User: Which surface does this 79-residue minibinder cover on its target, a winged helix-turn-helix domain-containing protein from Enterobacterales?

Target: MQNDETDMHMDDRIYGFVLDENTLFKIDTRKILFYSEDNFDQSIFFKAISLNETQARLLIYLLTYRHNIVINKNDILKGVWDEFDMSSSNQRLWQTVNILRRKLKSAGLAYDLISNERGHGYSIDGGRIKVLHIY

Starting binder: DDEVPVARIKLKKFEKAKKIIAQFTDDPEEVEIMLRIFLFFYFDGDYEKFKKVNISSSSSSKEIIAELFKELEKILDEQ

Predicted complex (target, then binder):
Amino acid sequence: MQNDETDMHMDDRIYGFVLDENTLFKIDTRKILFYSEDNFDQSIFFKAISLNETQARLLIYLLTYRHNIVINKNDILKGVWDEFDMSSSNQRLWQTVNILRRKLKSAGLAYDLISNERGHGYSIDGGRIKVLHIY
Amino acid sequence: DDEVPVARIKLKKFEKAKKIIAQFTDDPEEVEIMLRIFLFFYFDGDYEKFKKVNISSSSSSKEIIAELFKELEKILDEQ
């Protein structure tokens, strides 16, 4: 019997996402890890930006559904807020997306990962995304 | 104010690590990705979990990846 329901849980433990050549999102610590060069002493610094729980859930949700042409805003509100007994609104979604964009830009991400799809939701530029699995 | 330093490595040592990775792949992007992933896990103190991580884009076997990272660890431990 070949039911997709039995295959979902054992092989899909996602540990994190490579966002580009310089940037990694690590789920368990809710950190965006990145590096930059320091020309003063010819060193490379590894740095982290922390996400709070809601910011991390939103980023995970968007990356999980990155292959959708549009990630529907009402589905995002359900998956990130409502299922965790938090009040949700389009304004909270918009604000959280803006915070994520700012943090990704601060980490030096060279492309716009999250795009608005006006009136519908968001889309993800997933062409550079690689998934890190843990067994 | 959001970013926090985690670690630092001299450029000379970083470039040495890149040369070791290049022995396992011709793809410059793959070299950078593998090095970055290893260093993030190493400096975040999460190396034991890293031993169990599969990189979805890699075609290398787990044994080859483990040997690569053993050599990289030697470089990072040099004084």

Model: It covers a surface made mostly of strands. The binder's first strand pairs with the target's backbone from Ile44 to Ala48, and its second with His133 and Tyr135. Its second helix lies against target residues including Val18, Leu24, Tyr35 and Phe46. All structures and binding outcomes here are computational estimates, with no measurement behind them.

User: What does the replacement F14L do as a first step?

Model: It is expected to hurt. Phe14, in the binder's first helix, rests against target Tyr35 and Ile44. Leucine may fill that space less well, but the variant has no reliable placement. The starting design remains the incumbent, the best so far.

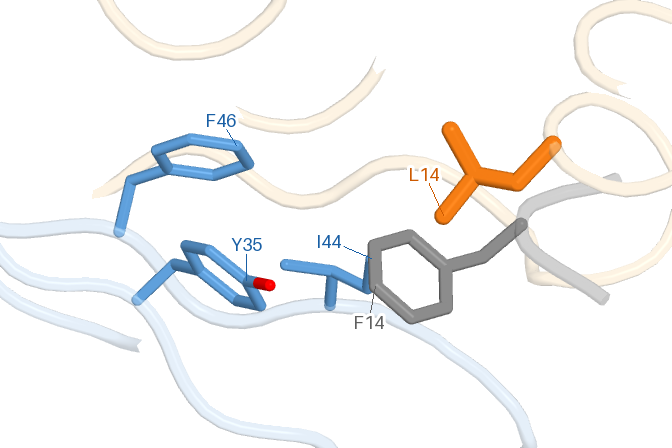
F14L beside target Tyr35, Ile44 and Phe46, with the old side chain gray, the new one orange and target residues blue. Here and below, any dashes link polar atoms that lie close in one sampled model; a bond that most other predictions lack is treated as absent in the text.

User: And R36M+K62E?

Model: This pair is expected to help and becomes the incumbent. In the binder's second helix, Arg36 hydrogen-bonds to target Tyr35 and the backbone of Glu21. Met36 gives up those bonds but keeps the same neighbours and adds target Val18, Thr23 and Leu24, suggesting that a flexible, nonpolar chain suits this patch. In the third helix, Glu62 loses lysine's faint contact with target Tyr135. The two contributions cannot be separated.

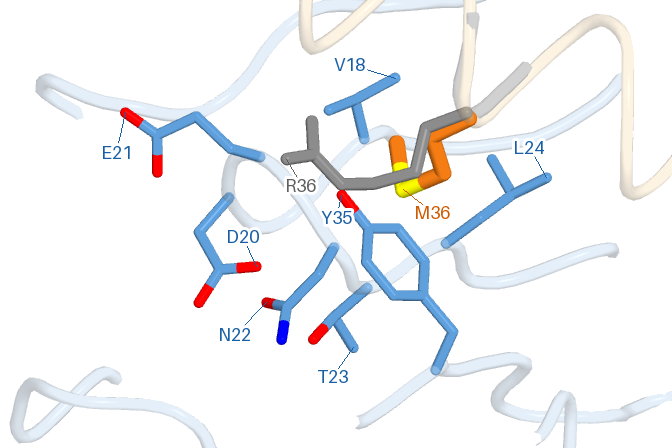
R36M among target Val18, Glu21, Asn22, Thr23, Leu24 and Tyr35.

User: What about F41V+S56N?

Model: Expect it to hurt, so the incumbent stays. Binder Phe41 leans from the second helix onto target Tyr15, while loop residue Ser56 hydrogen-bonds to the backbone of target Val131. Valine may be too short or asparagine too bulky, though the new contacts are uncertain.

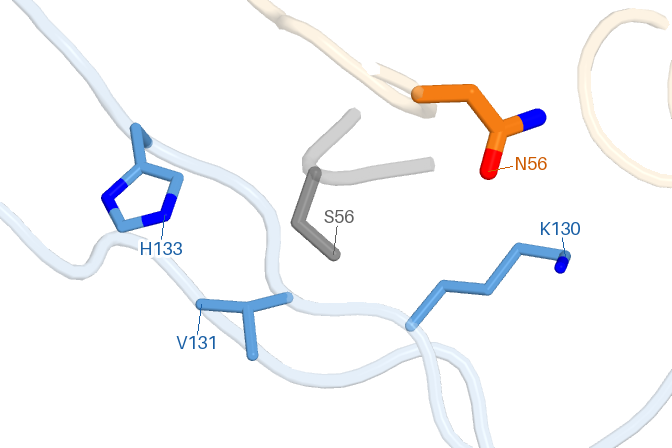
S56N laid onto the earlier design's pose, near target Lys130, Val131 and His133.

User: How does R8K+E32D fare?

Model: It is expected to hurt badly and is dropped. Arg8, on the binder's first strand, forms a salt bridge with target Asp41 and a hydrogen bond with Ser43. Binder Glu32 only grazes target Glu21 and Tyr35. Both replacements preserve charge, and without a dependable bound model the loss is unexplained.

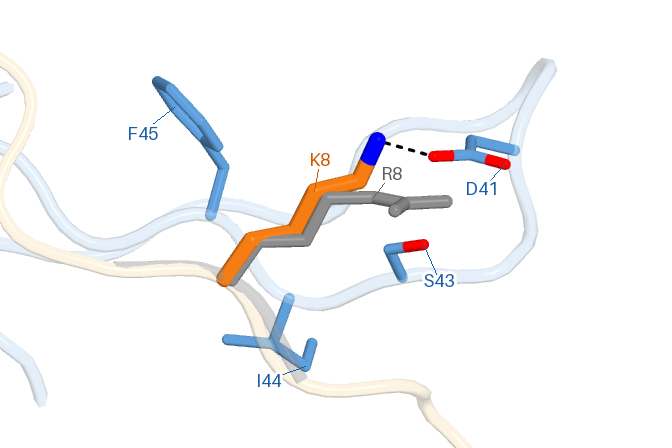
R8K near target Asp41, Ser43 and Phe45.

User: What happens with I37V+F43Y?

Model: This step is expected to hurt greatly and is not kept. On the binder's second helix, Ile37 meets target Val18 and Leu132, and Phe43 meets target Phe46. Trimming one side chain and adding a hydroxyl to the other could disturb these oily contacts, but the variant's placement is unresolved.

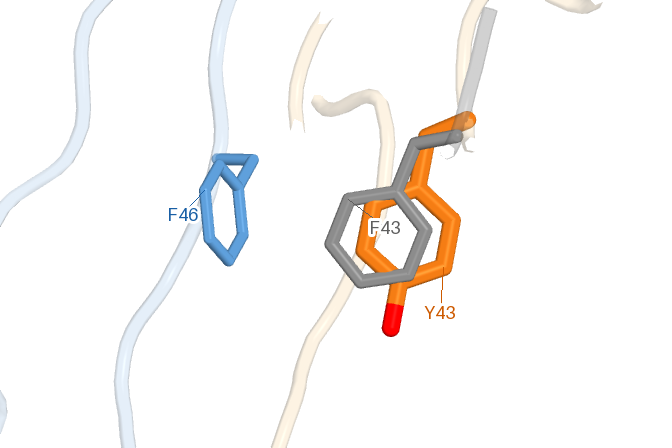
F43Y beside target Phe46.

User: And L39F+F40T?

Model: It is expected to hurt severely, leaving the incumbent in place. Binder Leu39 touches target Phe46, and its helix neighbour Phe40 spans target Leu24, Leu33, Phe34 and Phe46. No convincing complex emerges. Threonine probably cannot cover that patch, and a ring at 39 may crowd it.

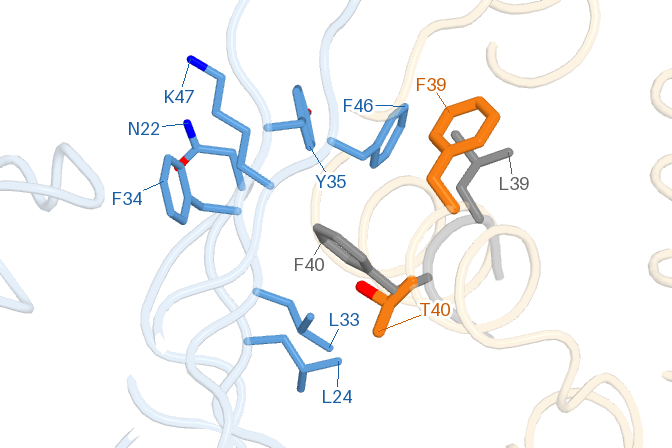
L39F+F40T laid onto the earlier design's pose, with target Leu24, Leu33, Phe34 and Phe46.

User: What does R8K do alone?

Model: Alone it is expected to help, and it is carried forward. Binder Lys8 keeps the salt bridge to target Asp41 and the contacts with Ser43 and Phe45, losing the Ser43 hydrogen bond. That does not explain the gain. The result does suggest that the earlier pair suffers from E32D, by itself or in combination.

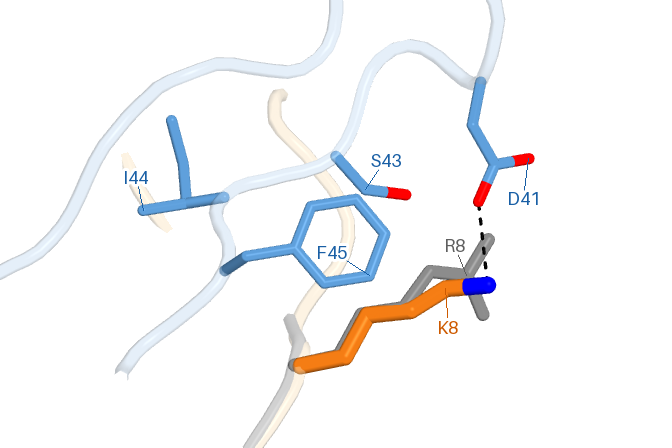
R8K with target Asp41, Ser43, Ile44 and Phe45.

User: How about I37L+K52R?

Model: The pair is expected to hurt and is set aside. Binder Leu37 still touches target Leu132 but trades Val18 for Leu24. On the binder's second strand, Arg52 keeps the backbone pairing with target Tyr135, adds another hydrogen bond there and reaches Ile134. Isoleucine's shape may matter more than these additions.

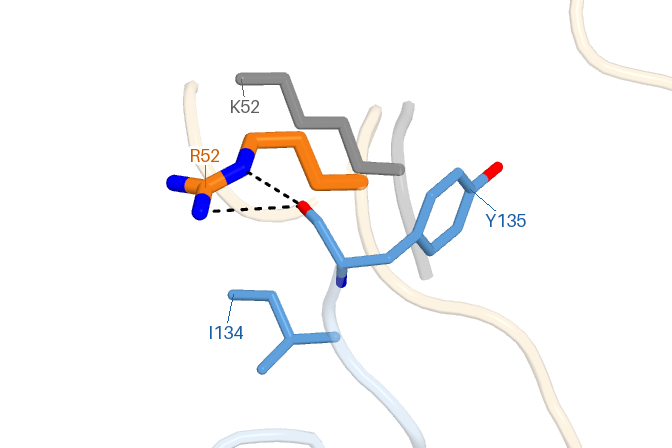
K52R beside target Ile134 and Tyr135.

User: What comes of D44E+S60I?

Model: This step is expected to help, making a new incumbent. Glu44, in the binder's second helix, keeps aspartate's salt bridge to target Lys26, perhaps at a more comfortable reach. Binder loop position 60 has no lasting target contact before or after. The contacts do not reveal which replacement matters.

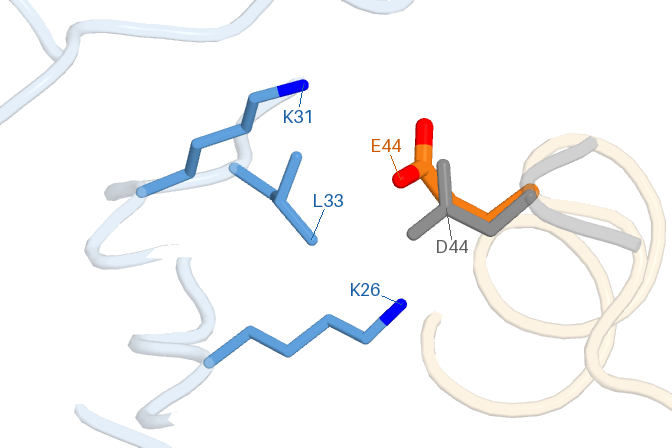
D44E near target Lys26, Lys31 and Leu33.

User: And F14Q+S56D?

Model: Expect it to hurt considerably, so neither is kept. Binder Phe14 sits against target Tyr35, Ile44 and Phe46, a cluster that polar glutamine probably suits poorly. Aspartate would put a charge where binder Ser56 bonds to the backbone of target Val131. The variant has no trustworthy bound structure to check either idea.

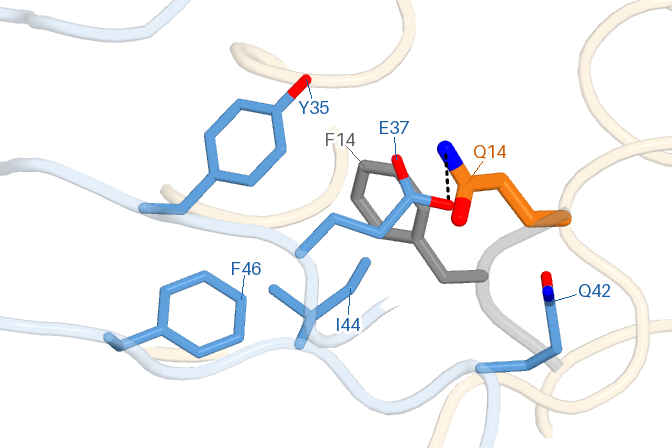
F14Q among target Tyr35, Ile44 and Phe46.

User: What about F14L+M36R?

Model: Together they are expected to hurt a great deal, and the incumbent holds. Binder Leu14 retains only target Ile44, losing Tyr35 and Phe46. Binder Arg36 makes hydrogen bonds to target Glu21, Asn22 and Tyr35 but abandons Val18, Thr23 and Leu24. The polar bonds apparently do not repay the lost nonpolar contact.

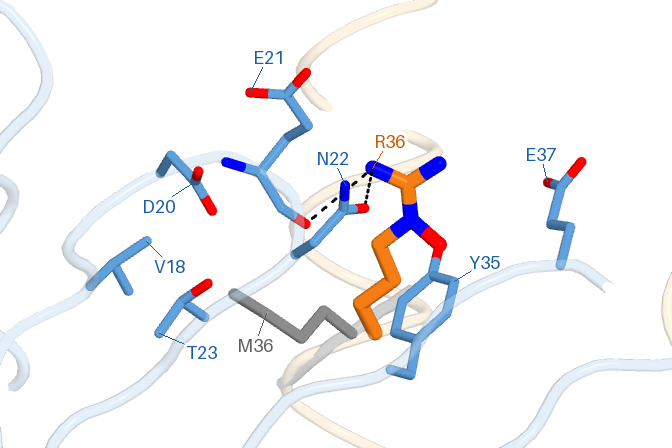
M36R near target Val18, Glu21, Asn22 and Tyr35.

User: How does M36L+D46W turn out?

Model: It is expected to hurt sharply and is discarded. Binder loop residue Asp46 hydrogen-bonds to target Tyr15 and pairs with Lys26, despite lying near target Asp28. Tryptophan cannot make that salt bridge, and branched leucine may not follow methionine's path across target Val18 and Leu24. Neither new side chain can be placed reliably.

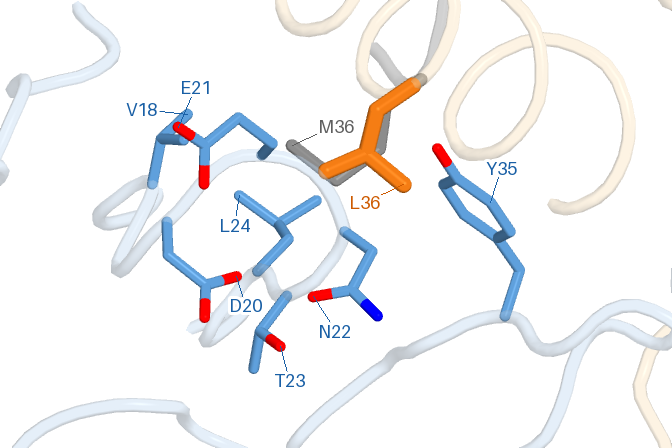
M36L among target Val18, Glu21, Leu24 and Tyr35.

User: And V4E+F40E?

Model: This step is expected to hurt, so it is not adopted. Binder Glu4 keeps its strand pairing with target Ala48 and gains a salt bridge to Lys31. Binder Glu40 gains one to target Lys26 but loses Leu24, Phe34 and Phe46. Uncovering that hydrophobic patch plausibly outweighs the new charge pairs.

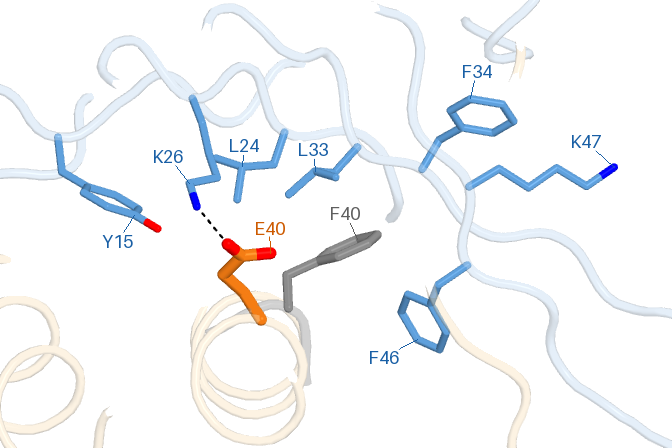
F40E with target Leu24, Lys26, Leu33, Phe34 and Phe46.

User: What does I9Y do?

Model: It is expected to hurt heavily, and isoleucine stays. On the binder's first strand, Ile9 pairs with the backbone of target Ile44 and touches Phe46. Tyrosine may be too large there, although its own contacts cannot be established.

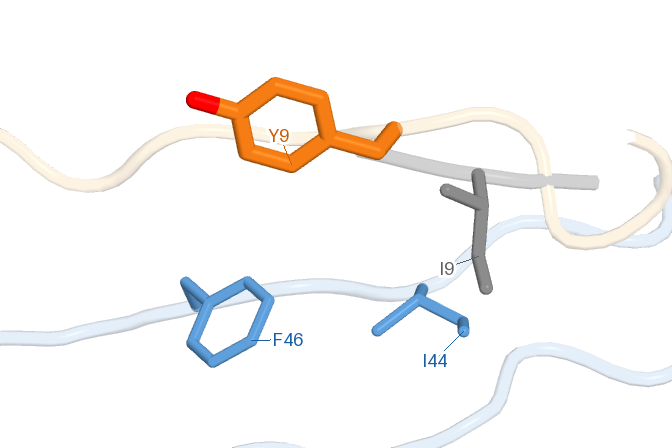
I9Y beside target Ile44 and Phe46.

User: What about E3K+K8R?

Model: Expect this pair to hurt badly, leaving the incumbent unchanged. Binder loop residue Glu3 forms a salt bridge with target Lys47, so lysine could turn attraction into repulsion. K8R undoes the favourable replacement beside target Asp41. Both may contribute, but the bound arrangement is unclear.

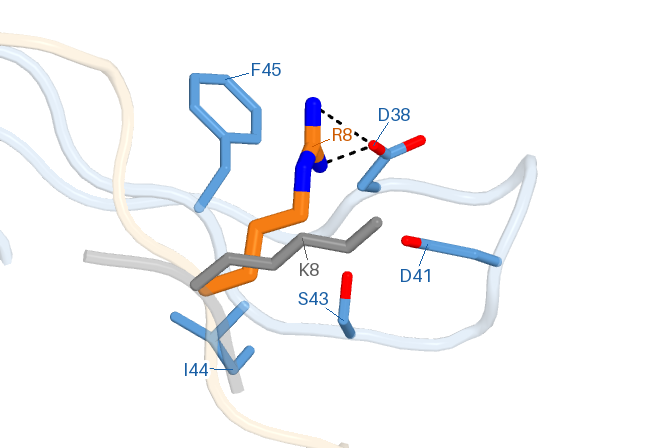
K8R near target Asp41, Ser43 and Phe45.

User: And V4I+A66F?

Model: It is expected to help, and both are kept. Binder Ile4 preserves the backbone bond to target Ala48 and now also nestles against that residue. Position 66, in the binder's third helix, makes no persistent target contact either way. Elsewhere, binder Phe50 gains contact with target Ile134 as binder Lys49 loses it. A snugger strand is a possible explanation, but neither replacement is tested alone.

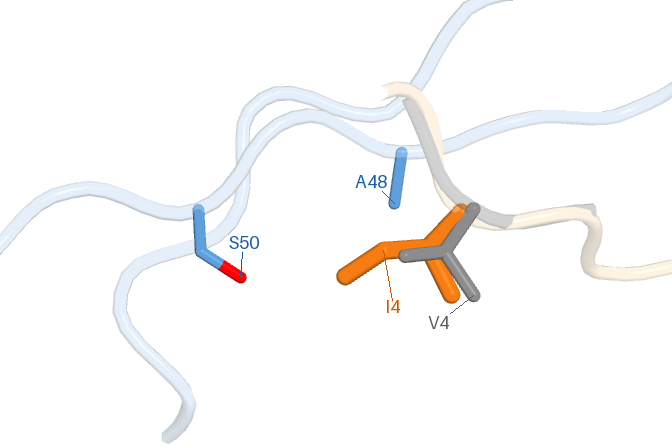
V4I beside target Ala48 and Ser50.

User: Which design is best overall?

Model: The incumbent carrying V4I+R8K+R36M+D44E+S60I+K62E+A66F is predicted to be far better than the start, with a confidently modelled interface.

Final binder: DDEIPVAKIKLKKFEKAKKIIAQFTDDPEEVEIMLMIFLFFYFEGDYEKFKKVNISSSSISEEIIFELFKELEKILDEQ

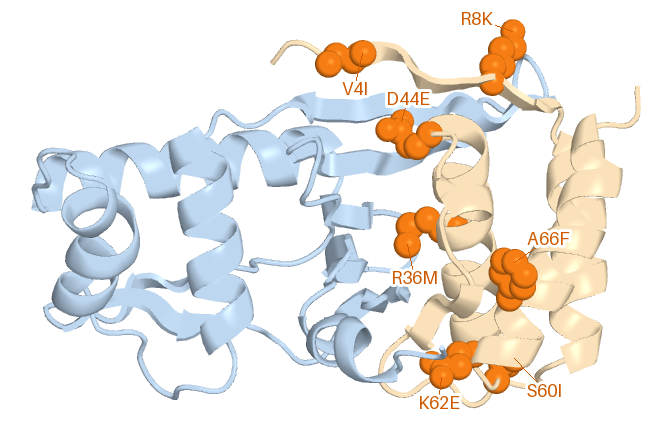
The whole final complex, with the target pale blue, the binder pale orange and side chains that differ from the start as orange spheres.

User: What does this target want from a binder?

Model: The predictions favour backbone pairing on both sides of a nonpolar centre. Binder positions 4, 6, 7 and 9 pair along target Ile44 to Ala48, and positions 51, 52, 54 and 56 along Val131 to Tyr135. Between them, the preferred binder has aromatic rings at 14 and 40, flexible methionine at 36 and isoleucine at 9 and 37. Around the edge, binder Glu3, Glu44 and Asp46 meet target lysines, while binder Lys8 meets target Asp41.

The predictions argue against shrinking binder Phe14 or putting a bulky ring at 9. Less directly, since the evidence comes from paired replacements, they discourage making the centre polar, reversing the charge at 3, or trading hydrophobic coverage for extra hydrogen bonds and salt bridges.